The target is glutaredoxin: MKFEEVPGKDKGKITLYALSTCIWCKKTKELLTDLGVAFQYVYVDLLKGGERSEAIEQVRHYNPSSSFPTLVIKEKPIVGFREKEIKEALQG

The starting nanobody, numbered sequentially along its chain, is: QLQLVESGGGLVQAGGSMRLSCAASGTGIIYEPGWHRQAPGKQRELVAKIFSGITLYDDSVKGRFTISRDNTKNTVYLQMNSLKVEDTAVYYCAAESDDYPYGPYWGQGTQVTVSS

All structures and effects on binding described here are computed predictions, not measurements.

The first design combines S52->K in CDR2 with P101->L in CDR3. Binder S52 hydrogen-bonds to target T21 and D45, while P101 rests against target W24 and F81 and pairs its backbone with that of F81. The design is expected to be a much weaker binder than the parent sequence, and it cannot be placed reliably on the target. Either larger side chain could crowd a close-fitting site.

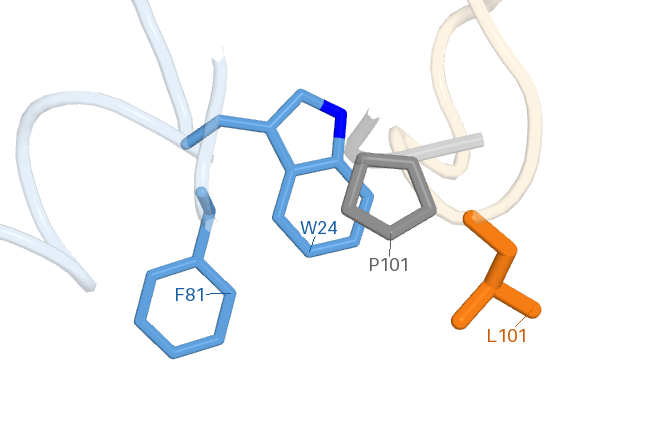
P101->L is shown by target W24 and F81, with the old side chain gray, the new one orange and target residues blue. Only one of the repeated predictions is pictured each time, with dashes for its possible hydrogen bonds; the discussion ignores those that don't recur across predictions.

E32->L and I54->V come next. In CDR1, E32 lies against target L19 and F68 and hydrogen-bonds to the F68 backbone; in CDR2, I54 meets target D45 and R52. Predicted affinity is far lower, with no dependable binding geometry. Leucine cannot make the glutamate's hydrogen bond and valine offers less packing surface, so both may contribute.

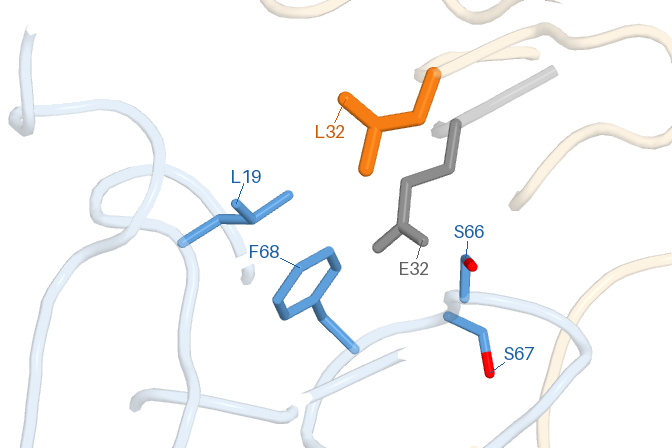
E32->L appears beside target L19, S66, S67 and F68.

Y31->H changes a CDR1 residue that grazes target T21, and S52->T adds a methyl group to the serine bonded to target T21 and D45. Predicted affinity is essentially unchanged, and the parent sequence is kept. H31 has no lasting contact, T52 touches D45 without the serine's hydrogen bonds, and binder K49 loses its bond to target S65. Those bonds appear dispensable here.

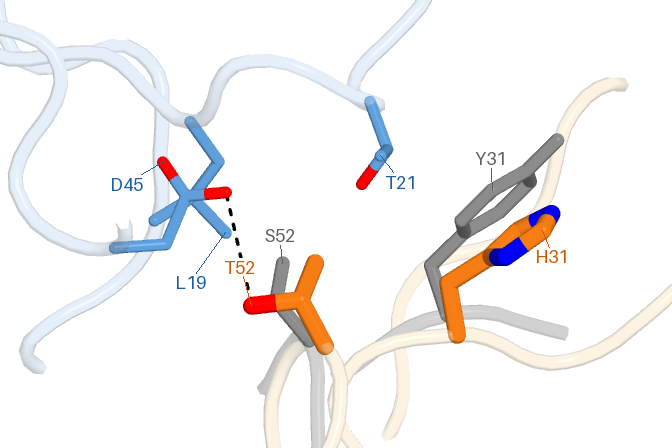
S52->T and Y31->H are drawn with target L19, T21 and D45.

Another design pairs K49->F with Y100->D. K49, in CDR2, hydrogen-bonds to the backbone of target S65 and S66, and the backbone of Y100, in CDR3, bonds to target W24. The pair is predicted to diminish binding greatly, and no convincing complex forms. Phenylalanine cannot donate hydrogen bonds to the target loop as lisine does, a plausible cause, although the aspartate may share the blame.

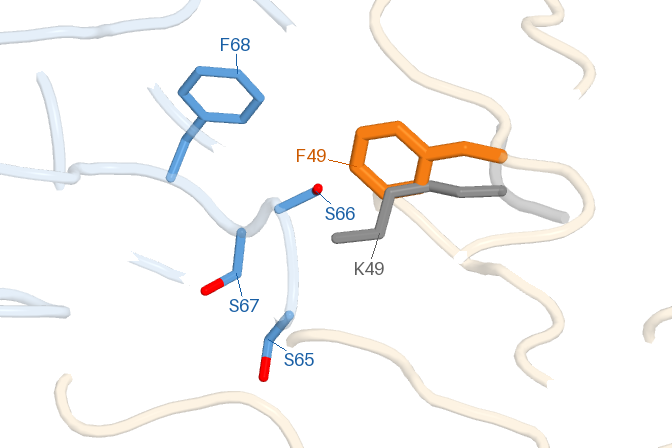
K49->F is shown along target S65, S66, S67 and F68.

Y100->E and P101->Q replace neighboring CDR3 residues, the first bonded to target W24 and the second seated on W24 and F81. The design is expected to bind about as well as the parent sequence, which stays. Both new residues only brush W24. Binder Y102 loses its backbone bond to target R82 but settles against W24 and G80, which may compensate.

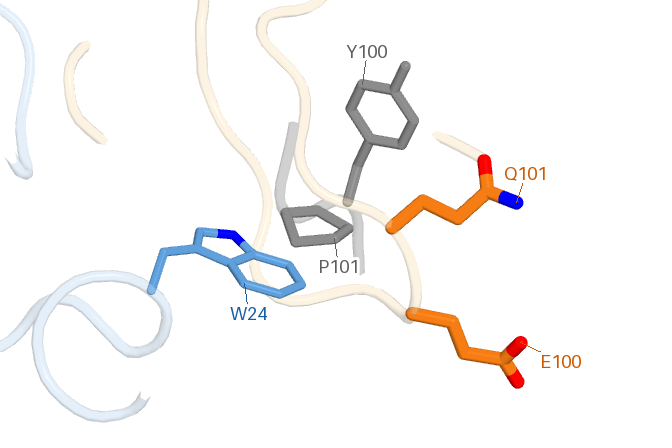
P101->Q and Y100->E appear with target W24, the old binder overlaid on the new pose.

D58->Y alters the CDR2 residue that forms a salt bridge with target R60, and P101->L the proline on target W24 and F81. Together they are predicted to diminish binding sharply, leaving the nanobody without a well-defined position. Neutral tyrosine cannot preserve the charge pair, but that loss cannot be separated from the effect of the leucine.

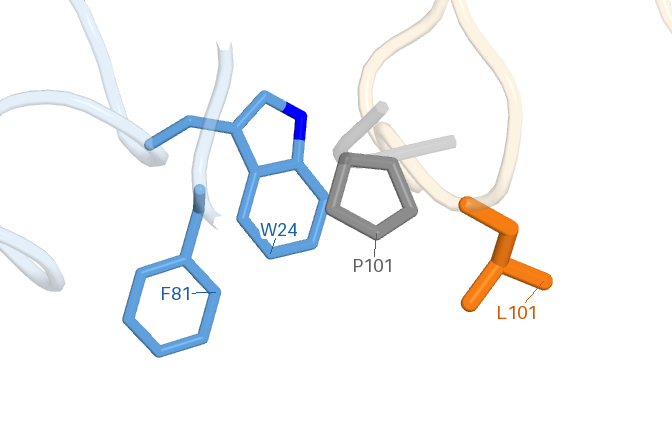
P101->L is overlaid on the parent pose near target W24 and F81.

S52->H is made alone, at the serine that bonds to target T21 and D45. Predicted affinity is much lower, and no reliable arrangement emerges. Since threonine gives up the same hydrogen bonds with little apparent cost, the bulk of the histidine ring is the likelier problem.

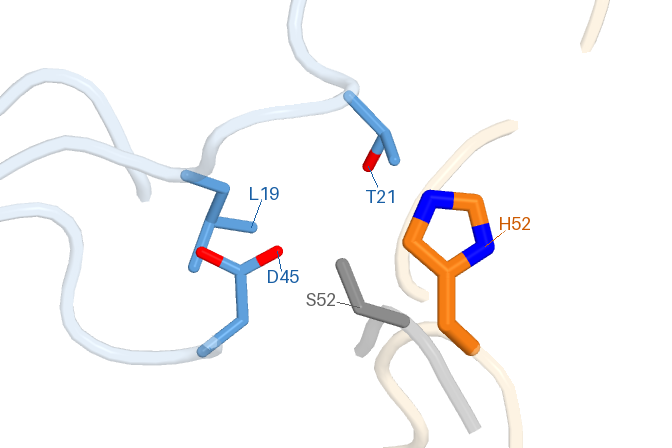
S52->H is overlaid on the parent pose beside target L19, T21 and D45.

E32->D shortens the side chain that reaches target L19 and F68, while I54->W enlarges the one against target D45 and R52. The combination is predicted to boost binding and becomes the parent sequence. W54 spans target D45, R52 and I56, whereas D32 only skims L19. Binder F51 loses contact with target I56, and binder S52 loses its hydrogen bonds. The broad indole ring may suit this helical surface well enough to outweigh those losses, though neither mutation is tested alone.

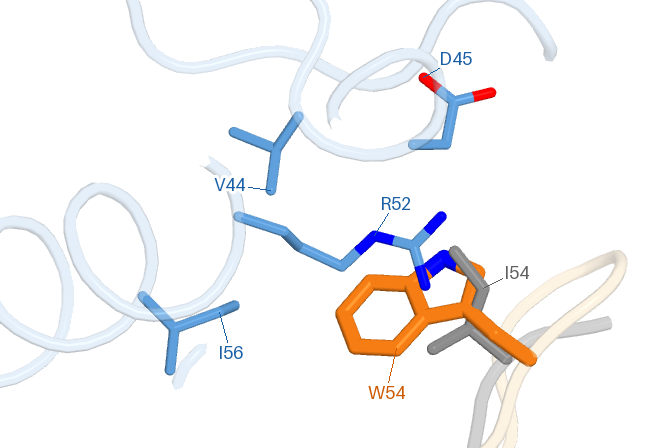
I54->W is shown among target V44, D45, R52 and I56.

On this background, D99->F changes a residue at the fringe of target W24, and P101->L again replaces the proline on W24 and F81. A much weaker binder is expected, and its placement is uncertain. Every design containing L101 behaves this way, while the one with Q101 does not. Leucine may therefore fit this loop poorly, although it is always accompanied by another mutation.

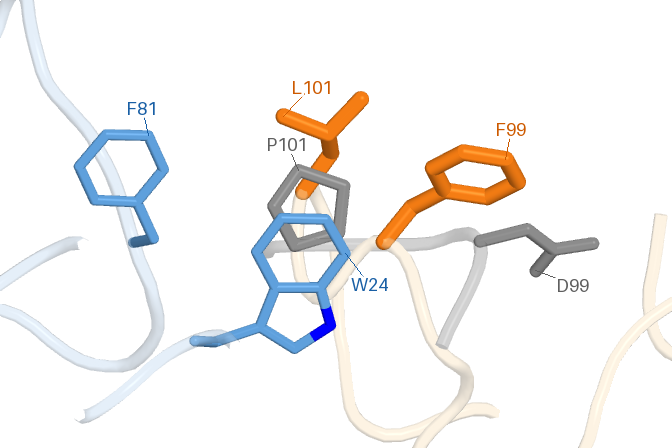
P101->L and D99->F are overlaid on the parent pose by target W24 and F81.

L56->W and Y100->I affect the CDR2 leucine resting on target I56 and the tyrosine whose backbone bonds to target W24. Predicted affinity is far lower, with no trustworthy model of the complex. There may be no room for another tryptophan near binder W54, or isoleucine may disturb CDR3.

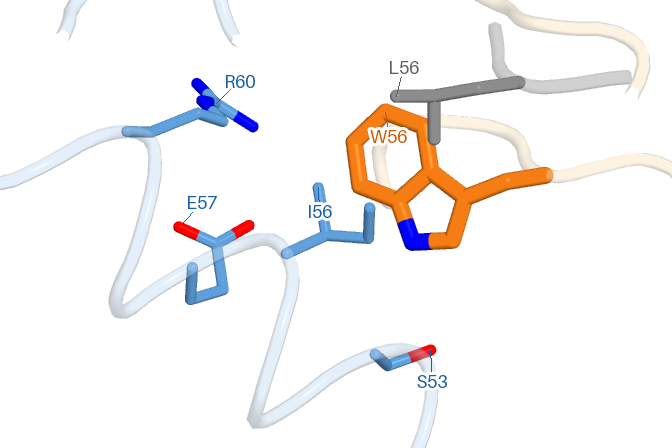
L56->W appears with target S53, I56, E57 and R60.

E96->D and D98->L alter lightly engaged CDR3 residues, E96 near target S67 and F68 and D98 near target W24. This design is expected to be a weaker binder. D96 grazes F68 and L98 grazes target I23 and W24, while binder S97 and Y100 lose their backbone bonds to W24. Side chains with little direct contact may thus help hold the loop in shape.

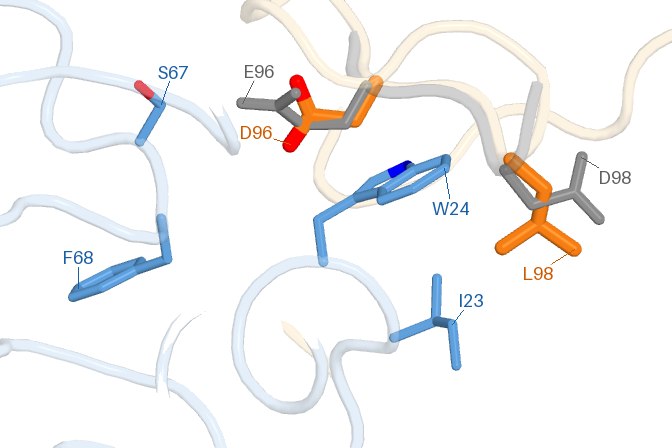
E96->D and D98->L are drawn with target I23, W24, S67 and F68.

Y100->I is next joined by G103->N. Y100 bonds through its backbone to target W24, and G103 lightly touches target G80. The mutations are predicted to diminish binding substantially. I100 keeps the backbone bond, but N103 finds no stable partner and binder Y102 loses its bond to target R82. Removing a flexible glycine or adding a branched isoleucine could strain the loop.

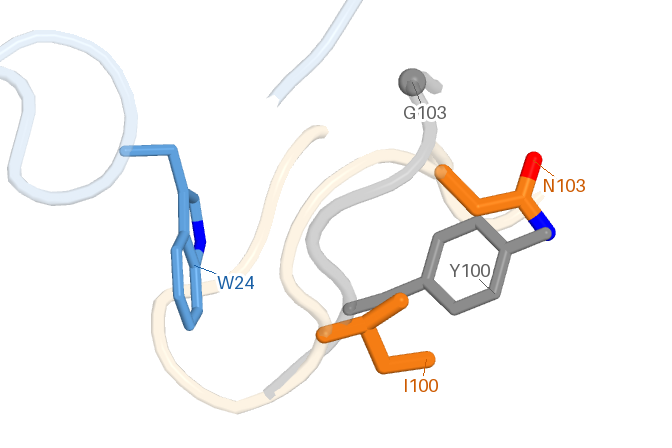
Y100->I and G103->N are shown with target W24.

E96->R reverses the charge of a residue that only just reaches target S67 and F68. Predicted affinity is higher, and the mutation enters the parent sequence. R96 lies against target C22 and W24, and binder D98 now meets target I23. Arginine's length and flat guanidinium group, well suited to aromatic neighbors, probably let it cover surface that glutamate leaves unused.

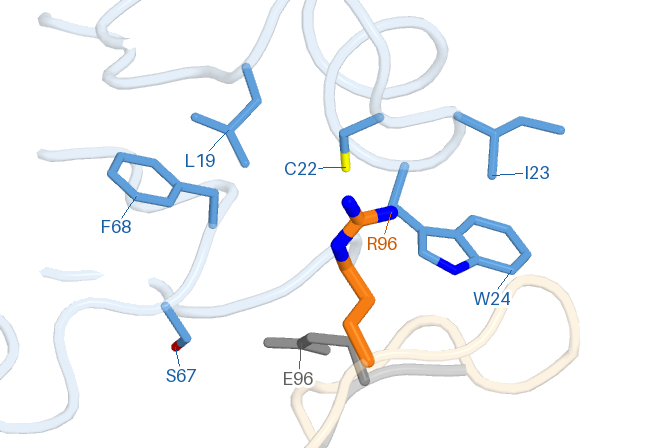
E96->R is shown amid target L19, C22, I23, W24, S67 and F68.

D32->Q lengthens and neutralizes the aspartate that skims target L19. The result is expected to be a much weaker binder than the new parent sequence. Q32 gains packing against target L19 and F68 and bonds to the F68 backbone. Binder R96 also bonds to that backbone but leaves target C22, and binder D98 loses its packing against I23. The short, acidic aspartate may serve to position R96, a role apparently worth more than added contacts.

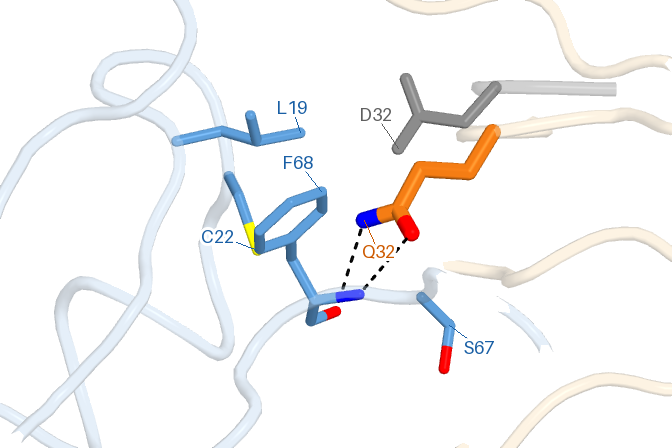
D32->Q appears beside target L19, C22, S67 and F68.

D32->Q is then combined with D98->E, changing the aspartates that graze target L19 and rest on target I23, respectively. Predicted affinity is again far lower. Q32 and R96 rearrange as before, E98 only brushes I23 and W24, and binder Y100 loses its bond to W24. The glutamine alone could account for the decline, and a longer acid at 98 does not repair it.

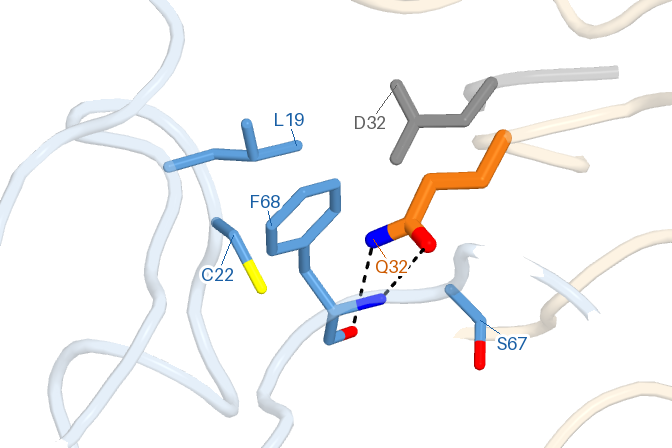
The D32->Q mutation of this pair is drawn with target L19, C22, S67 and F68.

R96->H replaces the arginine on target C22 and W24, and Y102->H the tyrosine that lies against target R82 and bonds to it through the backbone. These mutations are predicted to diminish binding severely. H102 preserves the R82 contacts, but H96 merely grazes target S67. Binder D58 also loses its salt bridge to target R60, and D98 its packing on I23. Losing arginine's reach seems the main cause, though it is not isolated.

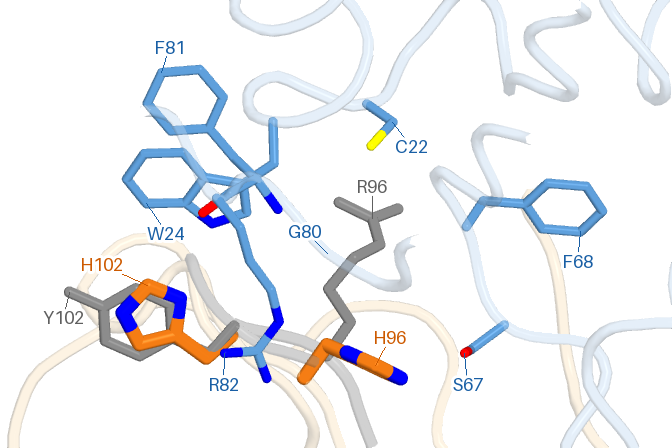
Y102->H and R96->H appear with target C22, W24, S67, F68, G80, F81 and R82.

D32->Q and S52->D change the aspartate near target L19 and a serine that by now has no persistent target contact. A weaker binder is expected. Q32 again engages L19 and F68, binder R96 and D98 lose their packing on target C22 and I23, and D52 just reaches target T21. The contacts do not explain why the penalty is milder than for D32->Q alone.

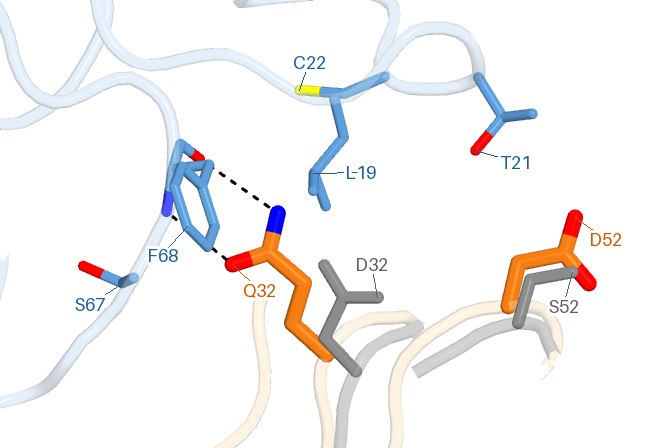
D32->Q and S52->D are shown with target L19, T21, C22, S67 and F68.

Pairing D32->Q with Y102->H alters the residues beside target L19 and R82, respectively. Predicted affinity is lower. Q32 makes its familiar contacts, with the same losses at target C22 and I23. H102 touches R82 without the backbone bond, and binder K49 trades its bond to target S65 for packing against S66. The shift of R96, common to every Q32 design, remains the likely cause.

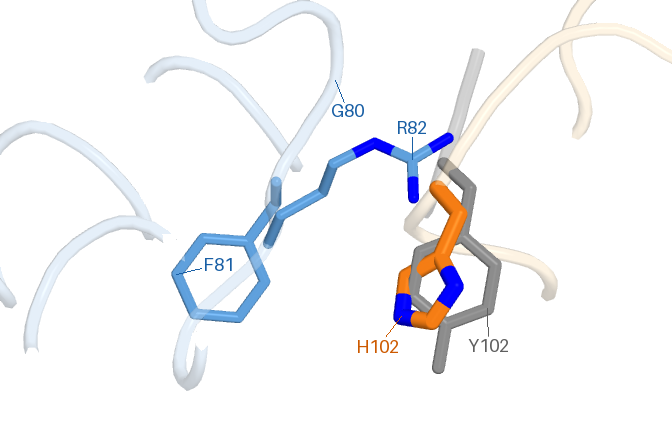
Y102->H is drawn beside target G80, F81 and R82.

S52->D is also made alone, at the serine that no longer engages the target. Predicted affinity stays about the same, and the mutation is not kept. D52 makes no steady contact either, suggesting that a small side chain here matters little in this background.

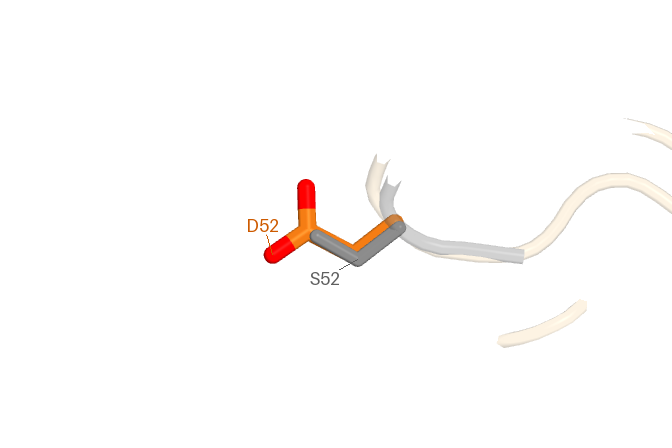
S52->D is shown with no target residue near enough to draw.

The best design carries E32->D, I54->W and E96->R. It is expected to be a much stronger binder than the starting nanobody, although its interface is modelled with only moderate confidence. Its sequence is: QLQLVESGGGLVQAGGSMRLSCAASGTGIIYDPGWHRQAPGKQRELVAKIFSGWTLYDDSVKGRFTISRDNTKNTVYLQMNSLKVEDTAVYYCAARSDDYPYGPYWGQGTQVTVSS

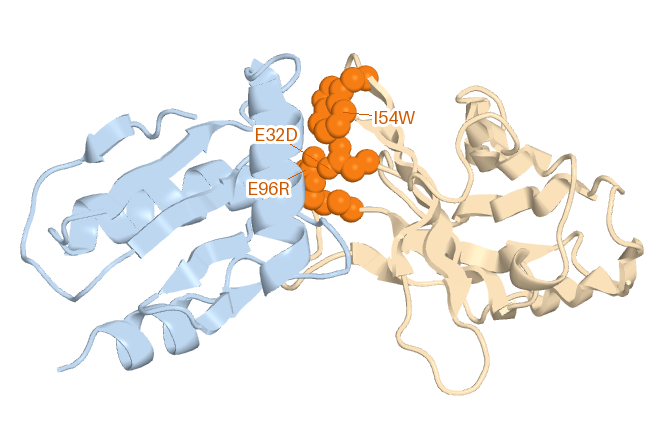
The whole complex shows the target in pale blue and the binder in pale orange, with the mutated side chains as orange spheres.

The predictions favor a binder that covers the target's helical surface with CDR2 and surrounds target W24 with CDR3. In CDR2, that means a large aromatic at 54 against target V44 and R52, leucine at 56 against target I56, and phenylalanine at 51 against L19 and F68. An acid at 58 pairs with target R60, and lysine at 49 bonds to the backbone of target S65, which framework H36 also touches. In CDR3, they favor arginine at 96 against target C22 and W24, probably supported by a short acid at 32, and aspartate at 98 against I23. The loop is best left in a shape that offers the backbone of 97 and 100 to W24, P101 to W24 and F81, and Y102 to R82.

The predictions disfavor bulk at binder position 52 and glutamine at 32, even though glutamine adds contacts. On the less certain evidence of paired mutations, they also disfavor leucine at 32 or 101, isoleucine at 100, tryptophan at 56, a short side chain at 96, and the loss of K49, D58 or G103.